The target is a GntR family transcriptional regulator from Peptococcus.

Target sequence: MILIDQRSRVPIYEQIQENFEMLVLTGALKRDEQLPGVRTLAKELAINPNTIAKAYQLMEVAGIIYSLPGRGSFIALTADELRQRHRPQALQKFREVTFHLKEVGVAETEARAEVSRIYASPSEGRDKNDSRSESDEKI

Starting minibinder sequence: RRERRERRERRERRREQRKRIFRAMERLIRRVKNPKERREMGRFLRKHRRRMNDDDDDDDGDDDDDVGTALAIYAFFAFIQFFRFFRQ

Co-folded model of the target and the binder:
Amino acid sequence: MILIDQRSRVPIYEQIQENFEMLVLTGALKRDEQLPGVRTLAKELAINPNTIAKAYQLMEVAGIIYSLPGRGSFIALTADELRQRHRPQALQKFREVTFHLKEVGVAETEARAEVSRIYASPSEGRDKNDSRSESDEKI
Amino acid sequence: RRERRERRERRERRREQRKRIFRAMERLIRRVKNPKERREMGRFLRKHRRRMNDDDDDDDGDDDDDVGTALAIYAFFAFIQFFRFFRQ
Repeated sequence: MILIDQRSRVPIYEQIQENFEMLVLTGALKRDEQLPGVRTLAKELAINPNTIAKAYQLMEVAGIIYSLPGRGSFIALTADELRQRHRPQALQKFREVTFHLKEVGVAETEARAEVSRIYASPSEGRDKNDSRSESDEKI
Repeated sequence: RRERRERRERRERRREQRKRIFRAMERLIRRVKNPKERREMGRFLRKHRRRMNDDDDDDDGDDDDDVGTALAIYAFFAFIQFFRFFRQ
């Protein structure tokens, strides 16, 4: 079972934080829900408790969780709030990659096609229907 | 009396939390295009969900809810590594 990417240069506590953020972004954990205690989670993940504690500490500093003395740690943000935090960084990375595409000669039409492919609105199980004749067009 | 009701309500919230974690994994599986990878991830999900459902039928002790949530988080962390690995 692979819980952590051993080949990654990202510290284990940071990988744990990223995984908890994914739990929030997917809606699996909601604001004000309680997290497991540090010792319990460390035991079940087979990870050093100090590493789990550091991950919790960093998430609290970042405002992703909050702690109530004697009660434990709780999710501080909704998925939408966490998404809003990530949007500026994601857009900046997109700008940097897009500038690089331009530098290596990727045409704007090709770049737009890649974006459209990623944002394709049909569920992933309906790719084969893209050839439907849609006289839709007129907006 | 009030304490007993509050414990029952916490157990119910924990059960819903665990269910949401598994539903999130189901949604991610649907985005996997490779049939072999989807099948393997589906087997992983069914195995861990079955174990969680068996534990939900017993409501012994309050501390077990923290362990159950930790196990669901464990499954999600392992699942995300499958998801990232197969997307590469």

All structures and outcomes described here are computed predictions, not experimental measurements.

## Round 1: I21L

I21L is predicted to leave the binder holding the target less tightly. In the binder's first helix, Ile21 rests against target Leu23 and Ala28, and leucine meets the same partners. The two side chains branch differently, so shape may matter, but the contacts do not explain the loss. The starting design remains the template, the best design so far and the basis for the next mutation.

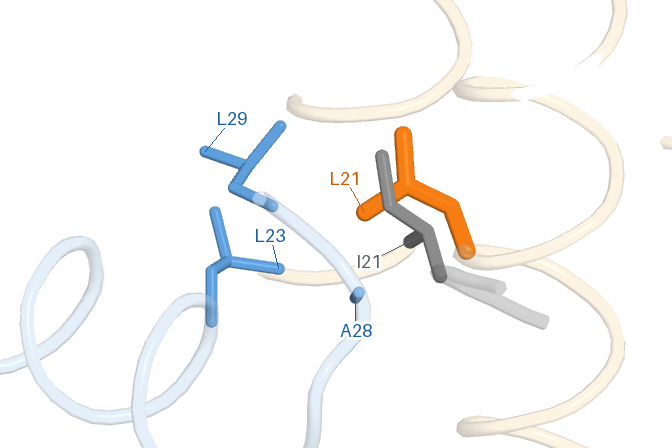
I21L beside target Leu23, Ala28 and Leu29, with the old side chain in gray, the new one in orange and target residues in blue. Only one of the repeated predictions is pictured each time, with dashes for its possible hydrogen bonds; a bond that most other predictions lack is treated as absent in the text.

## Round 2: Q81G

Judged against the template, Q81G confers no change in predicted binding. Gln81, in the binder's third helix, lies against target Ile2 and Leu3, whereas glycine only grazes Ile2. Since the whole side chain can go without evident cost, its packing seems to contribute little in this design. The template keeps Gln81.

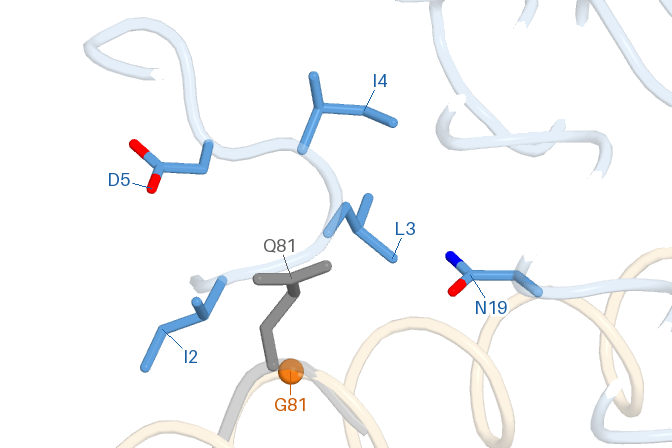
Q81G with target Ile2, Leu3, Ile4, Asp5 and Asn19.

## Round 3: D66Y+L71Q+Y74R

If D66Y+L71Q+Y74R is tested, it should come out ahead of the template. In the loop before the binder's third helix, Asp66 contacts target Pro36 and Thr40 and hydrogen-bonds to the backbone of Gly37. Tyrosine gives up that bond and lies against target Gln34 and Pro36. Within the helix, Gln71 keeps the leucine's contact with target Glu44, while Arg74 keeps the old tyrosine's contacts with target Leu3 and Leu45 and also reaches Glu44.

A polar glutamine and a positive arginine are plausibly better neighbors for a glutamate, and binder Phe77 gains a contact with target Ile16 as well. No single mutation can take the credit, and all three pass into the new template.

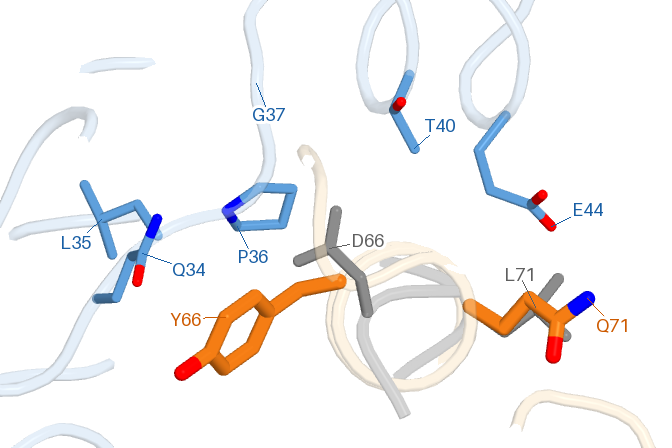
D66Y and L71Q with target Gln34, Pro36, Gly37, Thr40 and Glu44.

## Round 4: Y66E

Y66E is expected to leave the binder attached just as tightly. Glutamate loses the tyrosine's contact with target Gln34 but stays against Pro36 and hydrogen-bonds to Thr40 and the backbone of Gly37. Polar bonds and aromatic packing thus appear to serve about equally here, which suggests that the gain in round 3 does not require the ring. Tyr66 stays in the template.

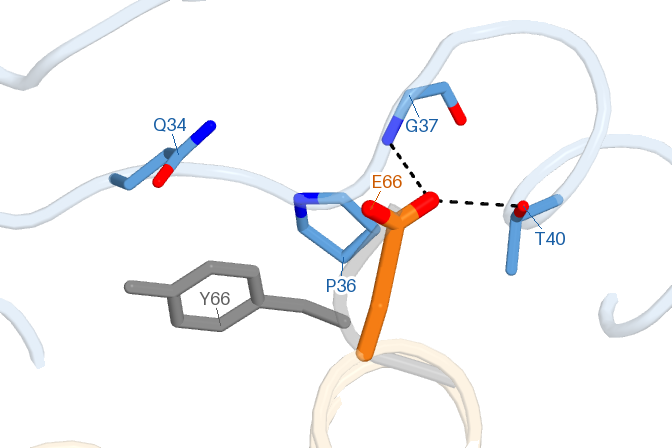
Y66E with target Gln34, Pro36, Gly37 and Thr40.

## Round 5: K33L

Relative to the template, K33L confers diminished binding in the model. Neither lysine nor leucine at this binder loop position makes lasting contact with the target, so the contacts offer no explanation. A hydrophobic residue in place of a charged one might alter the loop's preferred shape. The mutation is dropped.

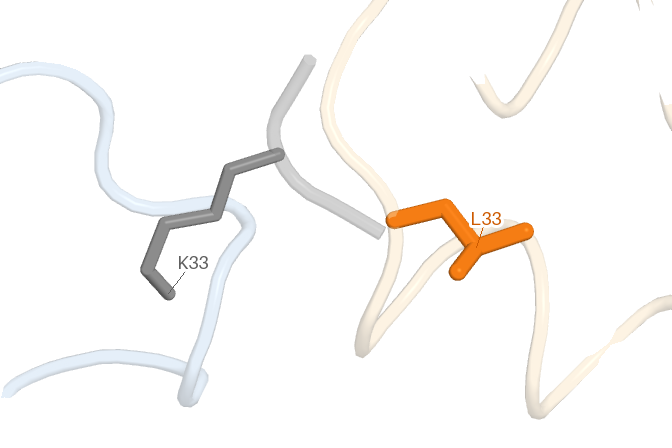
K33L, with the old binder laid onto the new pose and no target residue near enough to draw.

## Round 6: R20M+F77L+Q81K

Put to the test, R20M+F77L+Q81K should fall far behind the template. The variant cannot be placed reliably on the target, so only the old contacts can guide the reasoning. Binder Arg20 forms a salt bridge with target Glu33 and a hydrogen bond to the backbone of Ala28, neither of which a methionine side chain can reproduce. Binder Phe77 sits among target Ile16, Asn19, Phe20 and Leu45, a space that leucine may underfill. Binder Lys81 would bring a charge toward target Ile2 and Leu3. Any of these could contribute, and none is kept.

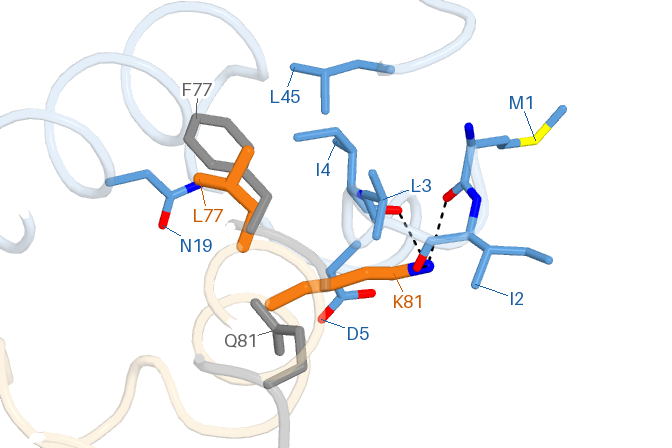
F77L and Q81K with target Met1 through Asp5, Asn19 and Leu45.

## Round 7: K33L+R38E+I73R

K33L+R38E+I73R is predicted to leave the binder bound far less tightly, and no dependable model of the complex emerges. Binder Lys33 and Arg38 have no regular partners on the target, but Ile73 nestles against target Phe20, Leu23 and Pro36. Burying arginine's charge among those nonpolar groups is a likely cause. However, K33L is already unfavorable alone, and the charge reversal R38E is not isolated. The template stands.

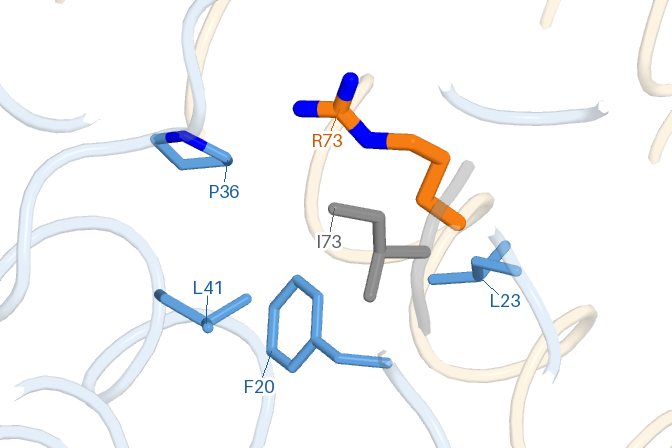
I73R, with the variant laid onto the earlier design's pose, among target Phe20, Leu23, Pro36 and Leu41.

## Round 8: D65S+I73T+I80Q

Compared with the template, D65S+I73T+I80Q confers greatly diminished predicted binding. Serine loses the contact that binder Asp65 makes with target Thr40. Binder Thr73 keeps target Phe20 and meets Leu41 but loses Leu23 and Pro36, while binder Gln80 touches target Met22 instead of Asn19. Binder Ala70 also parts from target Leu41.

As in round 7, a large loss accompanies a polar replacement for binder Ile73. This suggests a need for hydrophobic bulk there, although neither round tests the position alone. All three mutations are discarded.

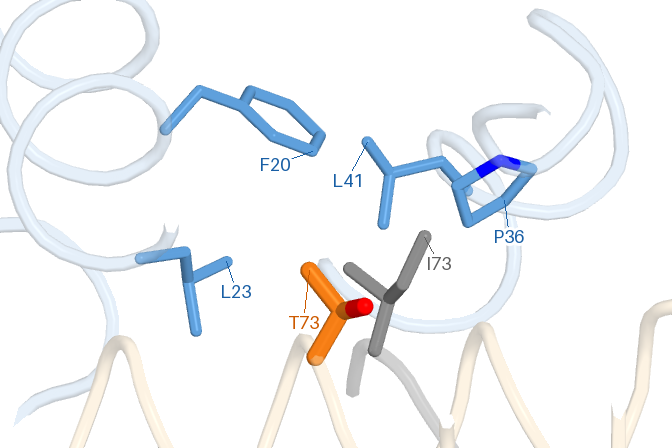
I73T with target Phe20, Leu23, Pro36 and Leu41.

## Round 9: Q17G

If Q17G is tested, it should come out level with the template. Gln17, in the binder's first helix, leans on target Leu29 and hydrogen-bonds to the backbone of Gln34. Glycine merely brushes target Ala28 and Glu33. The lost bond may be worth little because water can take its place. The template retains Gln17.

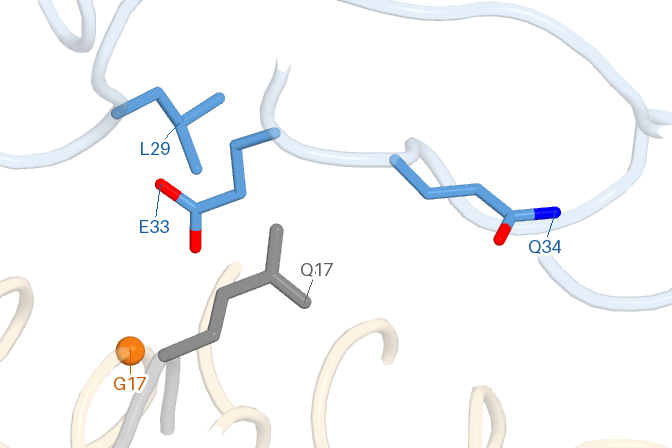
Q17G with target Leu29, Glu33 and Gln34.

## Round 10: I80L

I80L probably leaves the modelled binding just as tight. Ile80, in the binder's third helix, contacts target Asn19, and leucine reaches both Asn19 and Met22. The exchange preserves size and hydrophobicity, which may be why it is tolerated, but the added contact brings no evident gain. The template is unchanged.

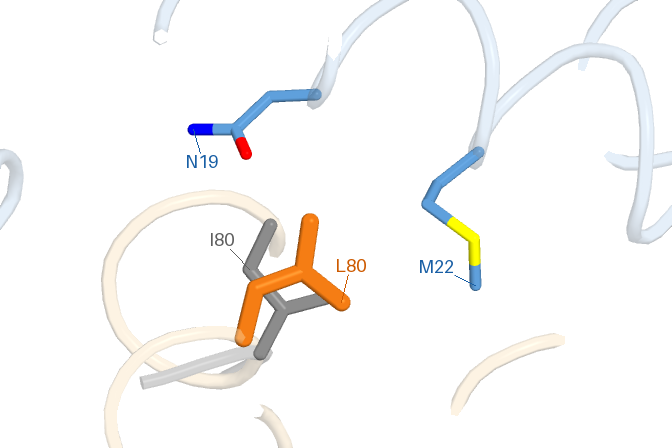
I80L beside target Asn19 and Met22.

## Round 11: D65E

Judged against the template, D65E makes no difference to computed binding. Binder Asp65 rests on target Thr40, while the longer glutamate only skims it. The negative charge is conserved, and the closeness of this loop contact seems unimportant. Asp65 remains in the template.

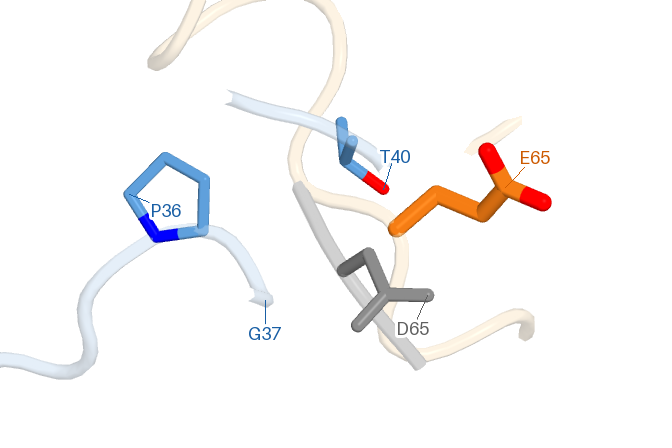
D65E with target Pro36, Gly37 and Thr40.

## Round 12: F83Y

In a test, F83Y should finish ahead of the template. Position 83 lies in the binder's third helix, and neither ring stays in contact with the target, so the contacts do not account for the gain. Tyrosine's hydroxyl might suit a partly exposed site or help steady the binder's fold. The mutation is carried forward into the new template.

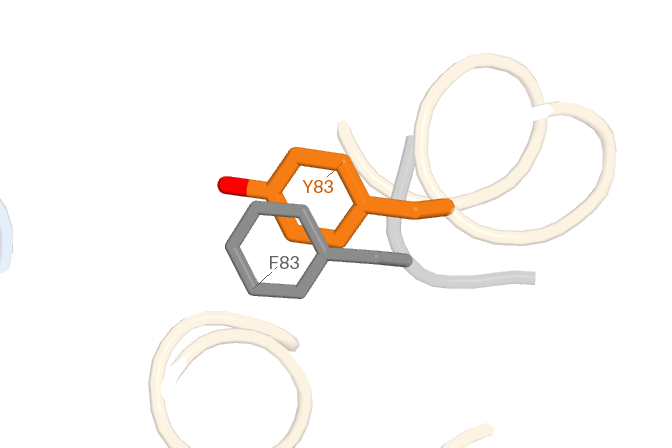
F83Y, with no target residue close enough to be shown.

## Round 13: R27Q

R27Q is expected to leave the binder gripping the target just as tightly. Arg27, in the binder's first helix, hydrogen-bonds to the backbone of target Thr26, which the shorter glutamine scarcely reaches. As in round 9, a hydrogen bond from this helix appears dispensable. The template keeps Arg27.

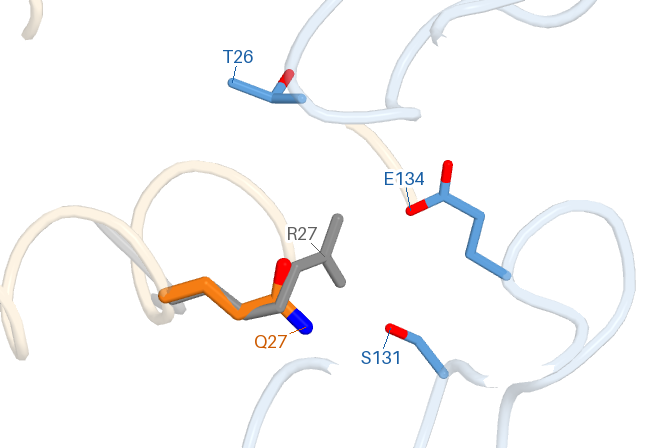
R27Q with target Thr26, Ser131 and Glu134.

## Round 14: N34D

Set against the template, N34D confers no change in predicted binding. Binder Asn34 lies in a loop with no persistent target contact, and aspartate makes none either. A side chain of similar shape, away from the interface, apparently carries its new charge without consequence. The mutation is not adopted.

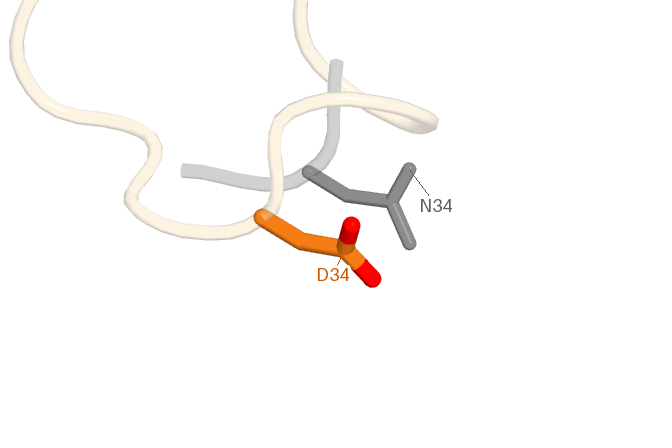
N34D in the binder, with no target residue near enough to draw.

## Round 15: R1G+Y66E+I80L

If R1G+Y66E+I80L is tested, it should draw level with the template. The binder's first residue does not engage the target in either form. Binder Glu66 trades the tyrosine's contacts with target Gln34 and Leu35 for hydrogen bonds to Thr40 and the Gly37 backbone, keeping Pro36. Binder Leu80 adds target Asn19 to the existing Met22 contact. The result agrees with the neutral single mutations of rounds 4 and 10, and the template stays as it is.

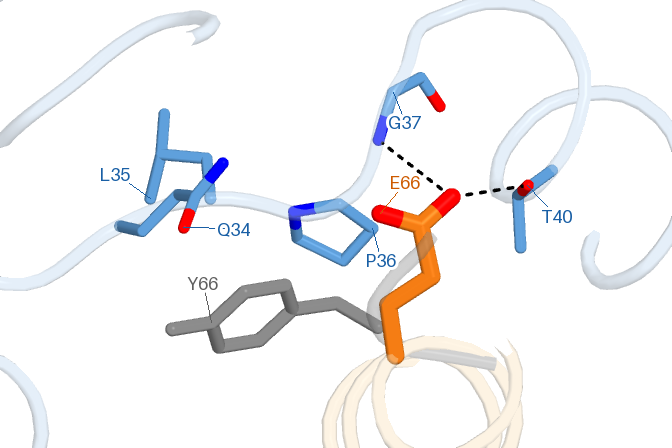
Y66E with target Gln34, Leu35, Pro36, Gly37 and Thr40.

## Round 16: I80M

I80M is predicted to leave binding just as tight. Like binder Ile80, methionine lies against target Met22. Isoleucine, leucine and methionine all fare alike, so this site seems to accept a medium-sized hydrophobic side chain without demanding a particular shape. Ile80 is retained in the template.

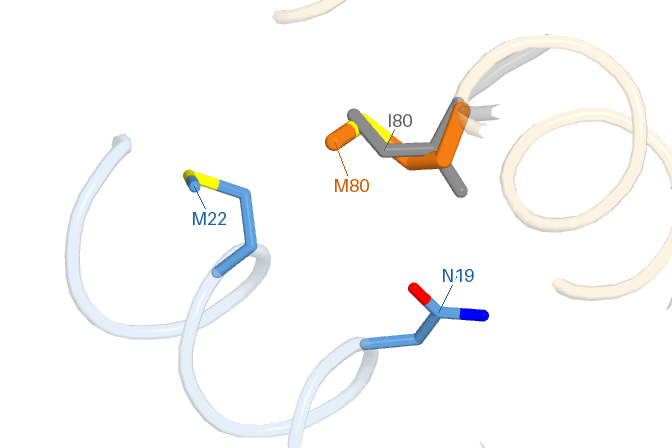
I80M beside target Asn19 and Met22.

## Round 17: F77K

Judged against the template, F77K confers sharply diminished binding in the model. The ring of binder Phe77 is surrounded by target Leu3, Ile4, Ile16, Asn19, Phe20 and Leu45, whereas the lysine variant finds no convincing position on the target. Lysine presumably fails to fill this largely nonpolar pocket and would have to shed the water around its charge to enter it. Because the mutation comes alone, the loss can be assigned to this position. The template keeps Phe77.

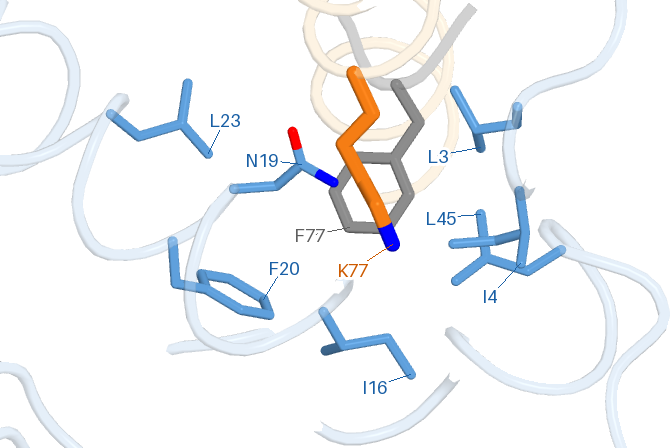
F77K with target Leu3, Ile4, Ile16, Asn19, Phe20, Leu23 and Leu45.

## Round 18: Q17L+Y66E+Q81A

Q17L+Y66E+Q81A is expected to leave the binder holding the target less tightly. Binder Leu17 loses the hydrogen bond to the backbone of target Gln34. Binder Ala81 keeps target Ile2 but loses both packing and a backbone hydrogen bond with Leu3. Binder Glu66 again leaves target Gln34 and Leu35 to bond with Gly37 and Thr40. Elsewhere, binder Ile21, Ala24 and Phe77 lose touch with target Leu23, Ala28 and Leu3, respectively.

Each position tolerates a single mutation in an earlier template, so small losses may be adding up, although the particular effects of leucine and alanine are not isolated. The mutations are set aside.

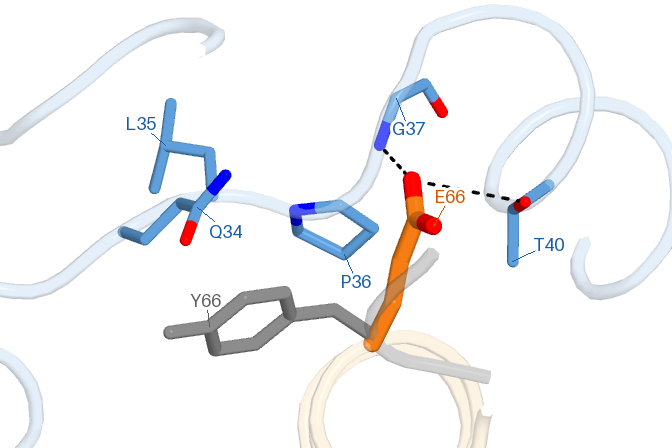
Y66E beside target Gln34 through Gly37 and Thr40.

## The resulting design

The best design overall is the template from round 12. It carries D66Y+L71Q+Y74R+F83Y, is predicted to bind more tightly than the starting design, and has a confidently modelled interface.

Final sequence: RRERRERRERRERRREQRKRIFRAMERLIRRVKNPKERREMGRFLRKHRRRMNDDDDDDDGDDDDYVGTAQAIRAFFAFIQFYRFFRQ

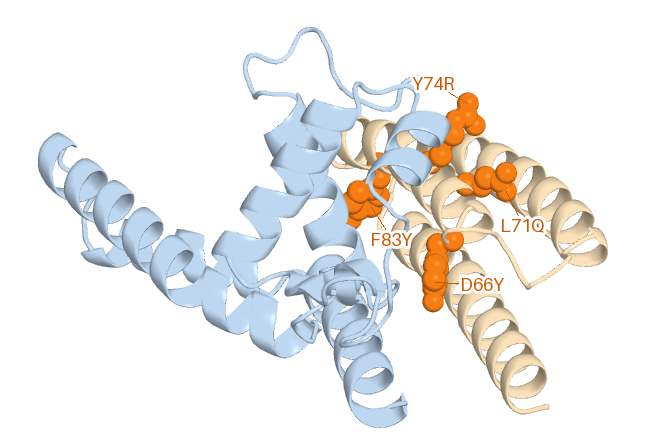
The whole final complex, with the target in pale blue, the binder in pale orange and the side chains that differ from the start as orange spheres.

The predictions favor a binder whose third helix presents a hydrophobic face to the target. The clearest preference is for the aromatic binder Phe77 in the pocket around target Ile16, Phe20 and Leu45. Combined mutations also point to binder Ile73 against target Phe20, Leu23, Pro36 and Leu41. In the binder's first helix, isoleucine is preferred to leucine at position 21, and Arg20 is reasonable to keep for its salt bridge with target Glu33, though its separate value is untested.

Around this core, the predictions favor binder Gln71 and Arg74 beside target Glu44, as a set with either tyrosine or glutamate at position 66. Binder position 80 accepts several medium-sized hydrophobic side chains. Away from the interface, the binder fares better with tyrosine than phenylalanine at 83, and with lysine than leucine at 33.

The predictions argue against a charge at binder position 77 and, less directly, against a smaller side chain there or a polar one at 73. They also counsel against removing several peripheral hydrogen bonds together, even where each position tolerates a change on its own.